# Lecture Notes: Editing an Antibody Fv against a DUF6455 Domain

The target is the DUF6455 domain-containing protein from Thalassobacter: MALGDPRLHQDLMNRMAEAQGFDLRAEEAKGTLSAGDTSDMLLRCRGCGDVGGCTKALDAGEVPETCNNESRWDALRAISRM

The starting binder is an antibody Fv with a heavy chain (HC) and a light chain (LC), each numbered sequentially along its own sequence: VH: EVQLQESGAELMKPGASVKISCKATGYTYTNPFTEWIKQRPGHSLEWIGEIDTVYGNAYYNEKVKGKVTFTADASSNTAYMQLSSLTSEDSAVYYCARFIYGHEYWGQGTTLTVSS VL: DIELTQSPATLSVTPGDSVSLSCRASQSVGDSLHWYQQKSHESPRLLIKYADILASGIPSRFSGSGSGTDFTLSINSVETEDFGVYFCQQSDSESVTFGGGTKLDIK

Here is the predicted structure of the unmutated complex.
Amino acid sequence: MALGDPRLHQDLMNRMAEAQGFDLRAEEAKGTLSAGDTSDMLLRCRGCGDVGGCTKALDAGEVPETCNNESRWDALRAISRM
Amino acid sequence: EVQLQESGAELMKPGASVKISCKATGYTYTNPFTEWIKQRPGHSLEWIGEIDTVYGNAYYNEKVKGKVTFTADASSNTAYMQLSSLTSEDSAVYYCARFIYGHEYWGQGTTLTVSS
Amino acid sequence: DIELTQSPATLSVTPGDSVSLSCRASQSVGDSLHWYQQKSHESPRLLIKYADILASGIPSRFSGSGSGTDFTLSINSVETEDFGVYFCQQSDSESVTFGGGTKLDIK
């Protein structure tokens, strides 16, 4: 399966983070996202089978129901509650 | 202020191998992929492939299978492209590029000349 | 591979003219069509992403339109710094390909 456009998927990751109250650049600066974490997230997002559904949800101001990066979002949410 | 610096021009003989480097500075970790693009004189741009510079996973255009090998050094944030069994058709400018925070950054290009 | 056909191959204009450059895809690419400028001895520069979104730092005289198979780059009131070659590039999920280019020359 071909990887999706890195420009598109970087934008989707940023929008996904924003919709959940995160700034990916800030998380990188704080060290809550490492180089490996970012690489994993982008690769998972580029392999997404439902880019259209993700885009549609984000356009409507909603968080998509499923995402290949769900575990990473869970981890960031858990850190933010501490 | 991401900057991509490619290695210098190369003059090579047919049948040889060459390795071109692309070092990124000022980089954040949001997109670890380096793209490689070929441009022969008088021709359009051709996407060669990409490499994840953190894990070293490479993805190639089918048309370059067997010609090109990508490697990376994560600690120096440097990507490498090796071309083997050089022919005159490999004479081109080779660019590296990265897409970071809605911007595109391009190296200055490495001119490869393959001449008998 | 998705073939991108650019026309015209060369376009000669005087500064101040307005121009349109065409890119036609062999199959639909949705809005995943991007435009680059390349001046002599320089790296390509992204102008327009996703058919009609102006890239950061690009003057507003540049604009893009189209979807599916038919795309246009427009330059309103060409300036001397705009001469060079313009490429379209598709990034639909199959593969990345570029058009053959349109050279914008001074008349």

Every structure and every binding outcome below is computed from modelled complexes of target and binder; none has been measured.

## Step 1: LC Ser91 to Gly

LC Ser91 sits in CDR-L3, where it packs against target Asp5 and hydrogen-bonds to it. The edit to Gly removes the side chain.

Predicted affinity hardly moves, so the starting design remains the best design so far. Gly91 only grazes Asp5. Nearby, LC Tyr50 gives up its own hydrogen bond to Asp5 and forms one to the backbone of target Arg7. The serine hydroxyl probably contributes little here, or its loss is offset.

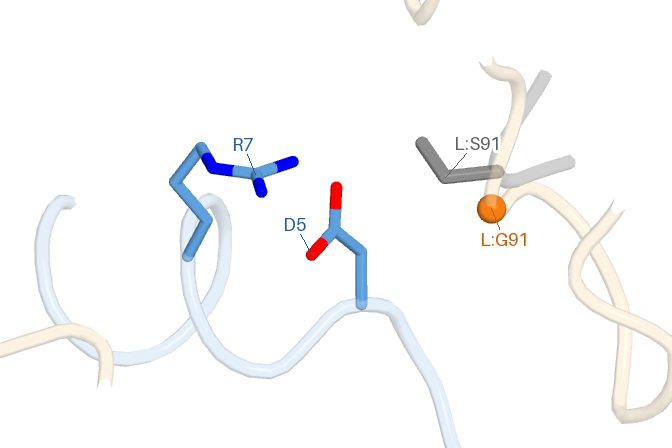
Close-up of LC Ser91 to Gly, with the old side chain in gray, the new one in orange and target residues Asp5 and Arg7 in blue. Here and below, any dashes link polar atoms that lie close in one sampled model; the discussion ignores those that don't recur across predictions.

## Step 2: HC Tyr29 to Phe and HC Asp52 to Tyr

HC Tyr29, in CDR-H1, packs on target Glu28 and Ala35. HC Asp52, in CDR-H2, hydrogen-bonds to target Ser39. The first edit removes a hydroxyl; the second replaces a small acid with a large aromatic ring.

Together they are predicted to weaken binding severely, and neither is kept. The model finds no reliable placement for this variant, so there are no new contacts to read. Crowding by Tyr52 is one possible cause, but the pair can't be separated.

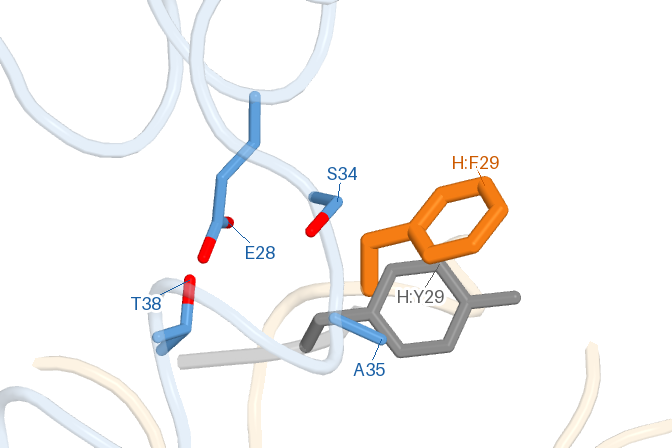
Close-up of HC Tyr29 to Phe, with target residues Glu28, Ser34, Ala35 and Thr38.

## Step 3: HC Pro32 to Ser and HC Phe99 to Tyr

HC Pro32, in CDR-H1, packs on target Ser39. HC Phe99, in CDR-H3, packs on target Pro6 and Arg7, while its backbone hydrogen-bonds to Gln10. One edit brings in a small polar residue, the other adds a hydroxyl to an aromatic ring.

Computed binding goes up by a large margin, and both edits carry forward in the new best design so far. Ser32 hydrogen-bonds to Ser39. Tyr99 keeps the backbone bond to Gln10, packs on Arg7 and Asp11, and hydrogen-bonds to Asp11. LC Lys49 also gains a salt bridge with Asp11. A polar ring beside an acid is a plausible source of the gain, though this step alone can't divide the credit.

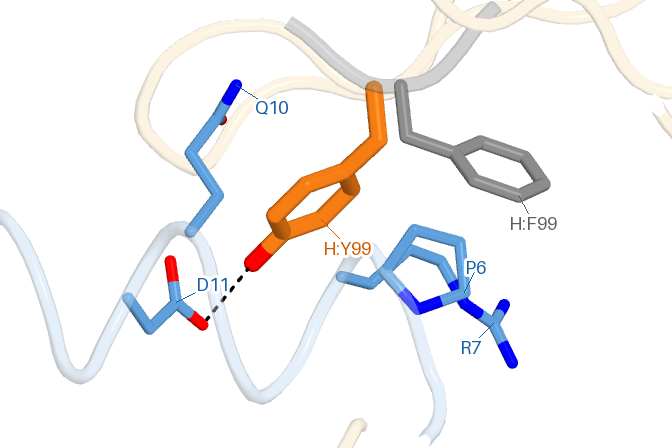
Close-up of HC Phe99 to Tyr, with target residues Pro6, Arg7, Gln10 and Asp11.

## Step 4: HC Ile100 to Glu

Next to Tyr99 in CDR-H3, HC Ile100 makes only slight contact with target Gln10. The edit swaps a greasy side chain for a charged one.

No real change in affinity is predicted, and Ile100 stays. Glu100 touches Gln10 just as lightly. Tyr99 loses its backbone bond to Gln10, while HC Asp52 regains a hydrogen bond to Ser39. A side chain with so little contact probably has little influence, whatever its charge.

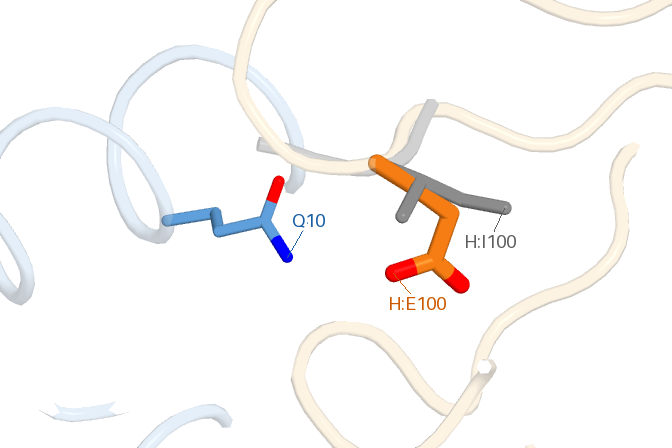
Close-up of HC Ile100 to Glu, with target residue Gln10.

## Step 5: HC Ile100 to Leu

The same position now receives Leu, which is as greasy as Ile but differently branched. The old residue's contact is again the light one with Gln10.

Computed binding is essentially level, and the best design so far is unchanged. Leu100 also just brushes Gln10, and LC Tyr50 picks up a hydrogen bond to Asp5. The result fits the idea that this position lies at the margin of the interface.

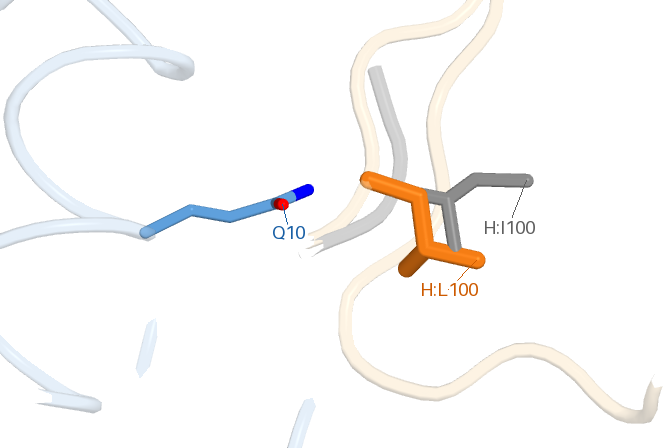
Close-up of HC Ile100 to Leu, with target residue Gln10.

## Step 6: LC Ser91 to Gly and LC Glu94 to Arg

Both positions are in CDR-L3. Ser91 packs on and hydrogen-bonds to target Asp5, and Glu94 packs on target Ala2. The first edit strips a side chain; the second reverses a charge.

The pair is expected to reduce affinity, so both original residues stay. Gly91 barely meets Asp5, while Arg94 still packs on Ala2. HC Thr30 loses its backbone bond to Glu28, yet several contacts appear elsewhere. The contacts don't clearly explain the drop. Ser91 to Gly alone made little difference in the starting design, which casts some suspicion on Arg94 without proving it.

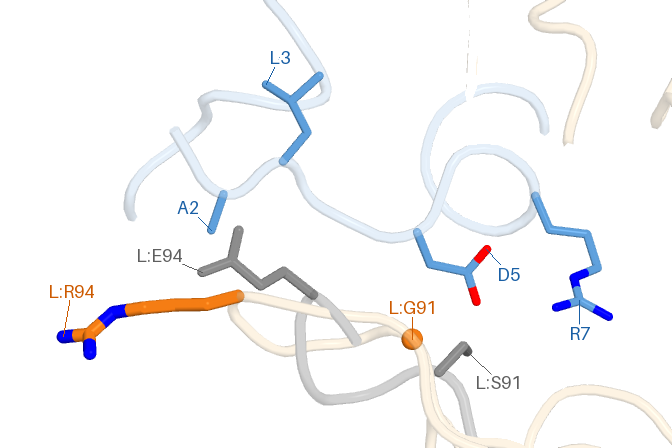
Close-up of LC Ser91 to Gly and LC Glu94 to Arg, with target residues Ala2, Leu3, Asp5 and Arg7.

## Step 7: HC Glu35 to Asp

HC Glu35, in CDR-H1, lies at the edge of contact with target Pro6 and Arg7. Asp keeps the negative charge on a shorter side chain.

This edit is predicted to weaken binding, and Glu35 is retained. Asp35 touches only Arg7, again lightly, and HC Tyr55 no longer packs on Gly36. The shorter reach towards Arg7 may matter, but contacts this slight make that a tentative reading.

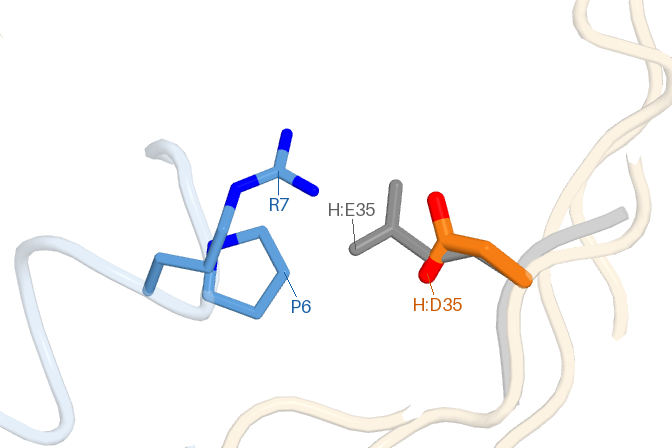
Close-up of HC Glu35 to Asp, with target residues Pro6 and Arg7.

## Step 8: HC Ser32 to Ala

HC Ser32, brought in at step 3, hydrogen-bonds to target Ser39. Ala removes the hydroxyl and keeps the residue small.

Predicted affinity stays about where it was, and Ser32 remains. Ala32 has no lasting contact with the target, and two contacts from HC Tyr55 and Tyr101 also drop out. The bond to Ser39 therefore seems to add little, which makes it an unlikely main source of the step 3 gain.

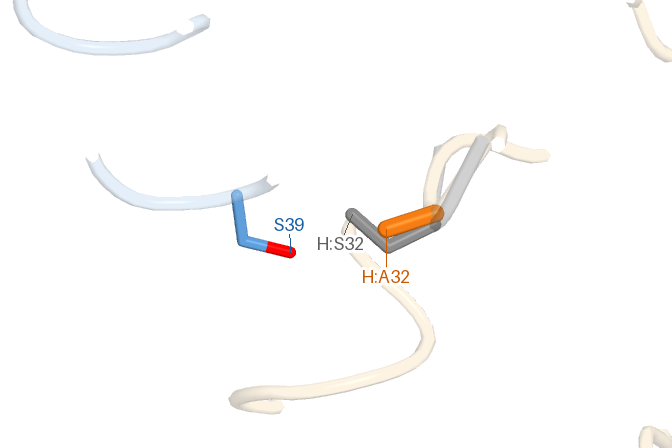
Close-up of HC Ser32 to Ala, with target residue Ser39.

## Step 9: HC Phe33 to Ser and HC Glu35 to Leu

In CDR-H1, HC Phe33 packs on target Leu42 and Arg46, and Glu35 lightly touches Pro6 and Arg7. The edits replace an aromatic ring with a small polar group, and an acid with a greasy side chain.

Computed binding goes down, and neither edit is adopted. Ser33 hydrogen-bonds to Arg46 but loses the packing on Leu42; Leu35 has no steady contact. Lost hydrophobic surface at 33 and lost charge at 35 are both reasonable suspects, and the pair leaves them tangled.

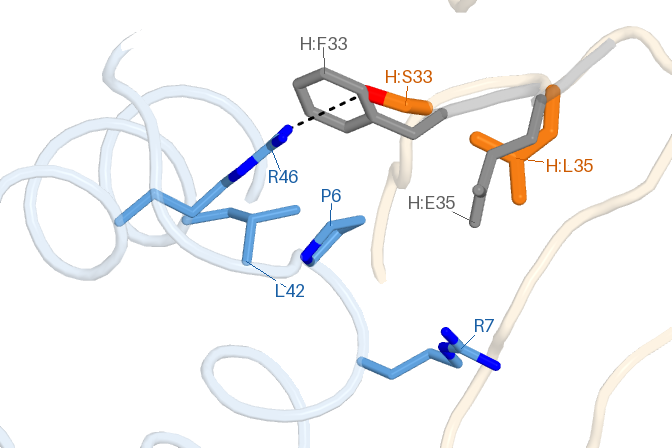
Close-up of HC Phe33 to Ser and HC Glu35 to Leu, with target residues Pro6, Arg7, Leu42 and Arg46.

## Step 10: HC Tyr101 to Phe and HC Gly102 to Leu

HC Tyr101, in CDR-H3, packs on target Asn14 and Arg25, hydrogen-bonds to Glu28, and bonds to Gln10 through its backbone. Its neighbour Gly102 only skims Gln10 and Asp11. One edit removes a hydroxyl; the other puts bulk where there was no side chain.

A steep loss of affinity is predicted, and both edits are dropped. No trustworthy pose emerges. Losing the hydroxyl near Glu28 or crowding from Leu102 could be to blame, and nothing here tells them apart.

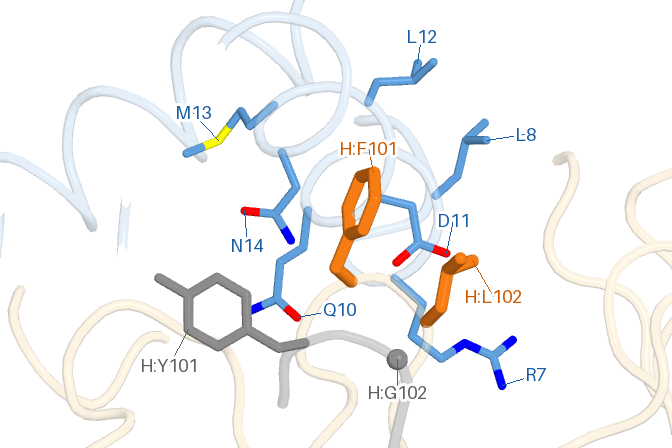
Close-up of HC Tyr101 to Phe and HC Gly102 to Leu, the variant laid onto the earlier design's pose, with target residues including Arg7, Gln10, Asp11 and Asn14.

## Step 11: HC Glu50 to Gln and HC Tyr59 to Val

Both residues belong to CDR-H2. Glu50 forms a salt bridge with target Arg46, and Tyr59 packs on target Leu3. Gln is close to Glu in size but uncharged; Val is much smaller than Tyr.

The double edit is predicted to weaken binding drastically, so Glu50 and Tyr59 stay. Again the model gives no dependable pose. Gln can't form the salt bridge and Val offers less surface, so either change could hurt.

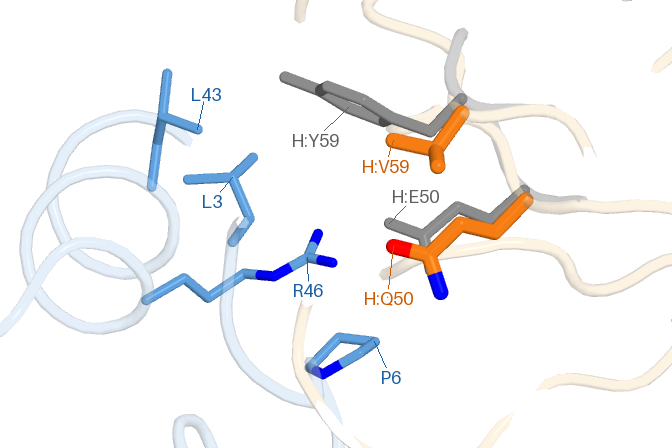
Close-up of HC Glu50 to Gln and HC Tyr59 to Val, the variant laid onto the earlier design's pose, with target residues Leu3, Pro6, Leu43 and Arg46.

## Step 12: LC Tyr50 to Ser

LC Tyr50, in CDR-L2, packs on target Leu8 and hydrogen-bonds to its backbone. Ser is far smaller and cannot reach as far.

Predicted affinity increases, and Ser50 joins the best design so far. Yet Ser50 makes no steady contact with the target, and two heavy-chain contacts, from Thr30 and Tyr55, disappear as well. The contacts don't explain this gain; the large ring may have carried a cost that a contact list doesn't show.

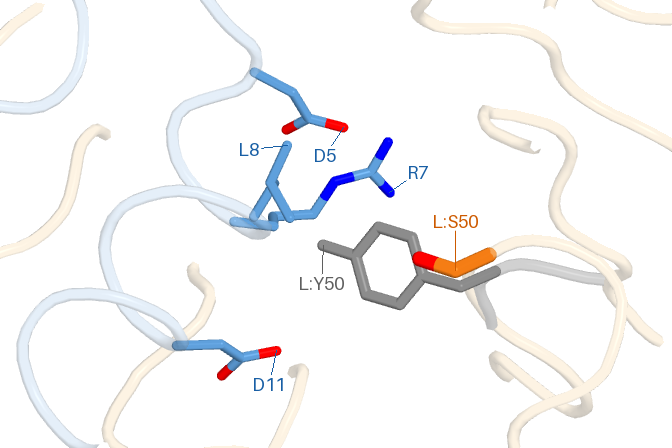
Close-up of LC Tyr50 to Ser, with target residues Asp5, Arg7, Leu8 and Asp11.

## Step 13: HC Tyr101 to His

HC Tyr101 still packs on Asn14 and Arg25, bonds to Glu28 and uses its backbone to hold Gln10. His is a smaller, more polar ring.

The edit is expected to reduce affinity, and Tyr101 stays. His101 keeps the backbone bond and the packing on Arg25 but loses Asn14 and Glu28. LC His34 gains contacts with Asp5 and Arg7, evidently not enough to compensate. The smaller ring probably fills this site less well.

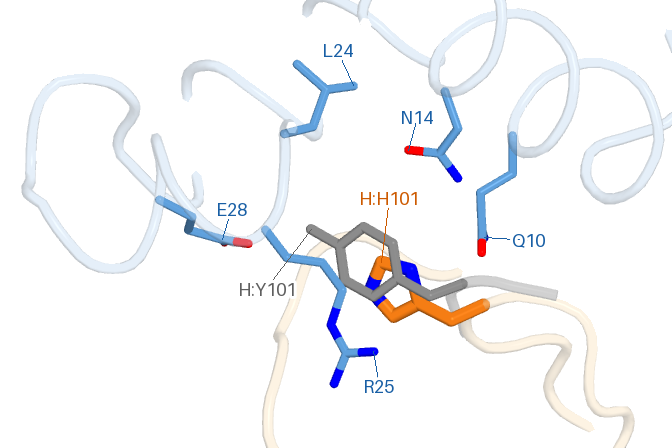
Close-up of HC Tyr101 to His, with target residues Gln10, Asn14, Leu24, Arg25 and Glu28.

## Step 14: LC His34 to Glu

LC His34, in CDR-L1, lightly touches target Asp5 and Arg7. Glu introduces a negative charge between an acid and a base.

Computed binding falls, and His34 is kept. Glu34 does form a salt bridge with Arg7, but it also sits close to Asp5, which carries the same charge. Repulsion there may outweigh the attraction.

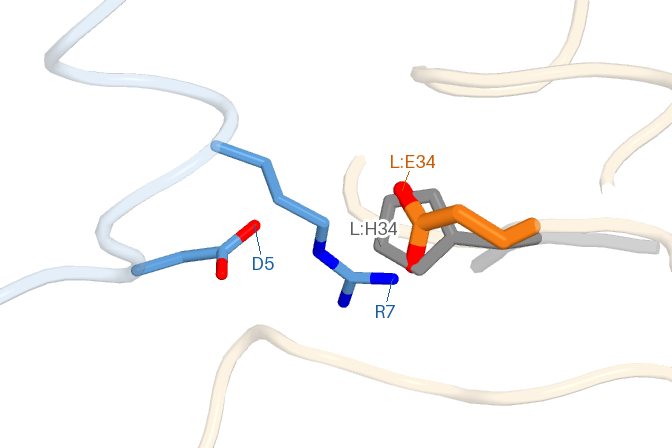
Close-up of LC His34 to Glu, with target residues Asp5 and Arg7.

## Step 15: HC Phe33 to Tyr

In the best design so far, HC Phe33 packs on target Pro6, Leu42 and Arg46. Tyr keeps the ring and adds a hydroxyl.

No meaningful shift in affinity is predicted, and Phe33 stays. Tyr33 preserves all three packing contacts and adds a hydrogen bond to Arg46. That extra bond seems to bring little net benefit when the ring already packs well.

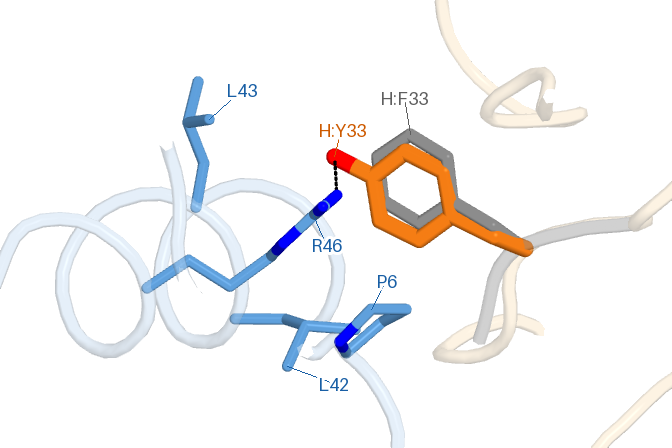
Close-up of HC Phe33 to Tyr, with target residues Pro6, Leu42, Leu43 and Arg46.

## Step 16: HC Tyr99 to Lys and LC Glu94 to Thr

HC Tyr99 packs on Arg7 and Asp11, hydrogen-bonds to Asp11, and holds Gln10 through its backbone. LC Glu94 packs on Ala2. The edits trade an aromatic ring for a flexible positive chain, and an acid for a small polar residue.

Together they are predicted to cut affinity heavily, and both are rejected. The binder settles in a different pose, where Lys99 scarcely meets Asp11 and Thr94 has no steady contact. Lys has the right charge for Asp11 but lacks the ring, and it would sit near Arg7 in the old pose. The shared change still leaves the blame undivided.

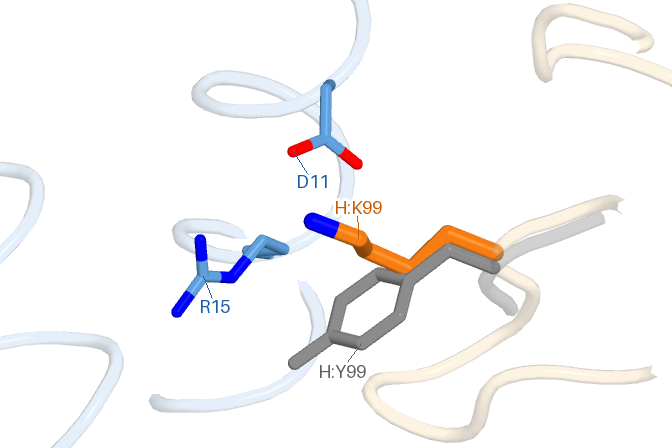
Close-up of HC Tyr99 to Lys, the old binder laid onto the new pose, with target residues Asp11 and Arg15.

## Step 17: HC Phe33 to Leu

HC Phe33 again starts from its packing on Pro6, Leu42 and Arg46. Leu is hydrophobic but smaller, and has no ring.

Predicted affinity is nearly the same, so Phe33 remains. Leu33 packs only on Pro6, while LC His34 gains a hydrogen bond to Asp5. A greasy side chain appears sufficient here, aromatic or not.

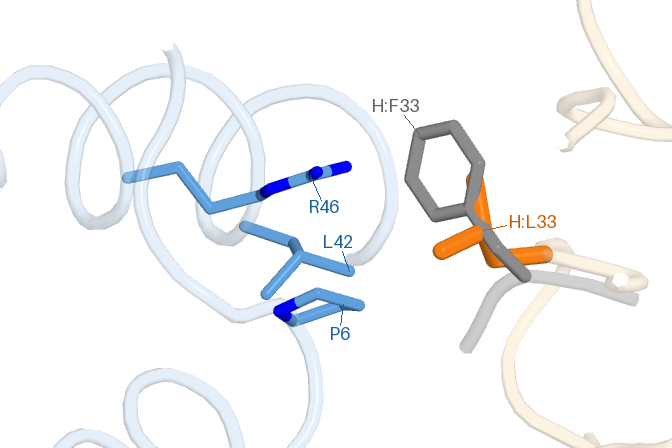
Close-up of HC Phe33 to Leu, with target residues Pro6, Leu42 and Arg46.

## Step 18: HC Ile100 to Leu

This repeats the edit of step 5, now with LC Ser50 in place. HC Ile100 lightly touches Gln10 and Arg25.

Once more, computed binding shows no clear change, and Ile100 stays. Leu100 touches only Gln10, and faintly. The position looks just as tolerant in this newer background.

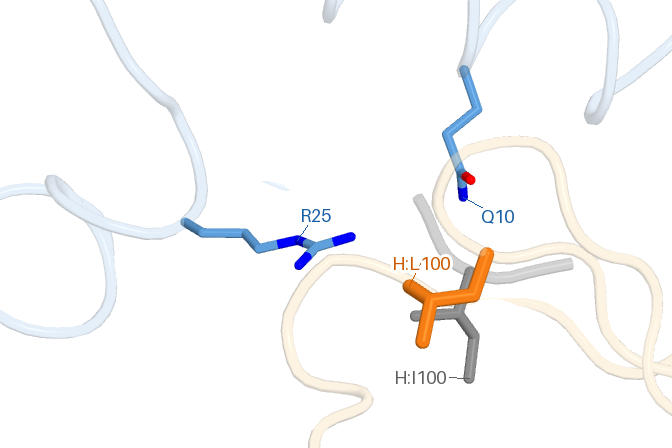
Close-up of HC Ile100 to Leu, with target residues Gln10 and Arg25.

## The final design

The overall best is the design from step 12. It carries HC Pro32 to Ser, HC Phe99 to Tyr and LC Tyr50 to Ser, and its predicted affinity is far above that of the start. Confidence in its modelled interface is moderate.

The final sequence: VH: EVQLQESGAELMKPGASVKISCKATGYTYTNSFTEWIKQRPGHSLEWIGEIDTVYGNAYYNEKVKGKVTFTADASSNTAYMQLSSLTSEDSAVYYCARYIYGHEYWGQGTTLTVSS VL: DIELTQSPATLSVTPGDSVSLSCRASQSVGDSLHWYQQKSHESPRLLIKSADILASGIPSRFSGSGSGTDFTLSINSVETEDFGVYFCQQSDSESVTFGGGTKLDIK

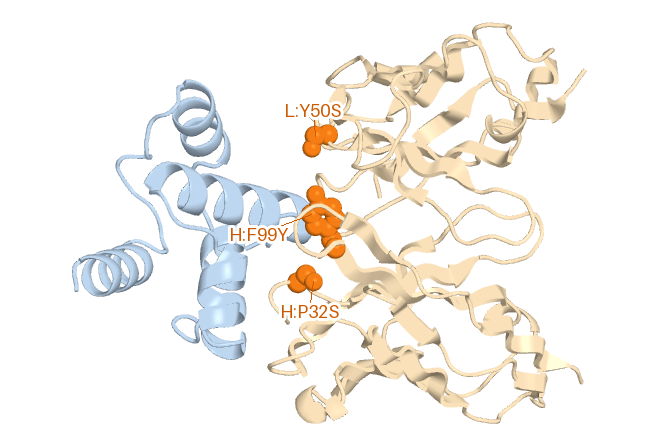
The whole final complex, with the target in pale blue, the binder in pale orange and the side chains that differ from the start as orange spheres.

## What this target wants from a binder

The predictions favor a heavy chain that does most of the work. At HC 99, they favor Tyr, whose ring packs on Arg7 and Asp11 and whose side chain bonds to Asp11; Phe and Lys both belong to weaker designs, though each comparison included a second edit. At HC 101, keep Tyr: His alone weakens predicted binding, and Phe fared badly alongside Leu102.

HC 33 favors a hydrophobic side chain against Pro6 and Leu42. Phe, Tyr and Leu score alike, whereas Ser appeared only in a weaker pair. Acids suit the basic patches: Glu50 faces Arg46, and Glu35, near Arg7, is preferred over the shorter Asp. The case for Glu50 is less certain, because its test also changed Tyr59.

On the light chain, avoid a negative charge at 34, close to Asp5, and favor small Ser over Tyr at 50, even without a contact to explain it. HC 100 is permissive, and HC 32 accepts Ser or Ala equally. LC 91 tolerated Gly in the starting design, but pairing Gly91 with Arg94 is best avoided.

The broader lesson is that adding a contact doesn't guarantee a better prediction, and losing one doesn't guarantee a worse one. What matters is whether the side chain's size, charge and polarity suit its whole neighbourhood.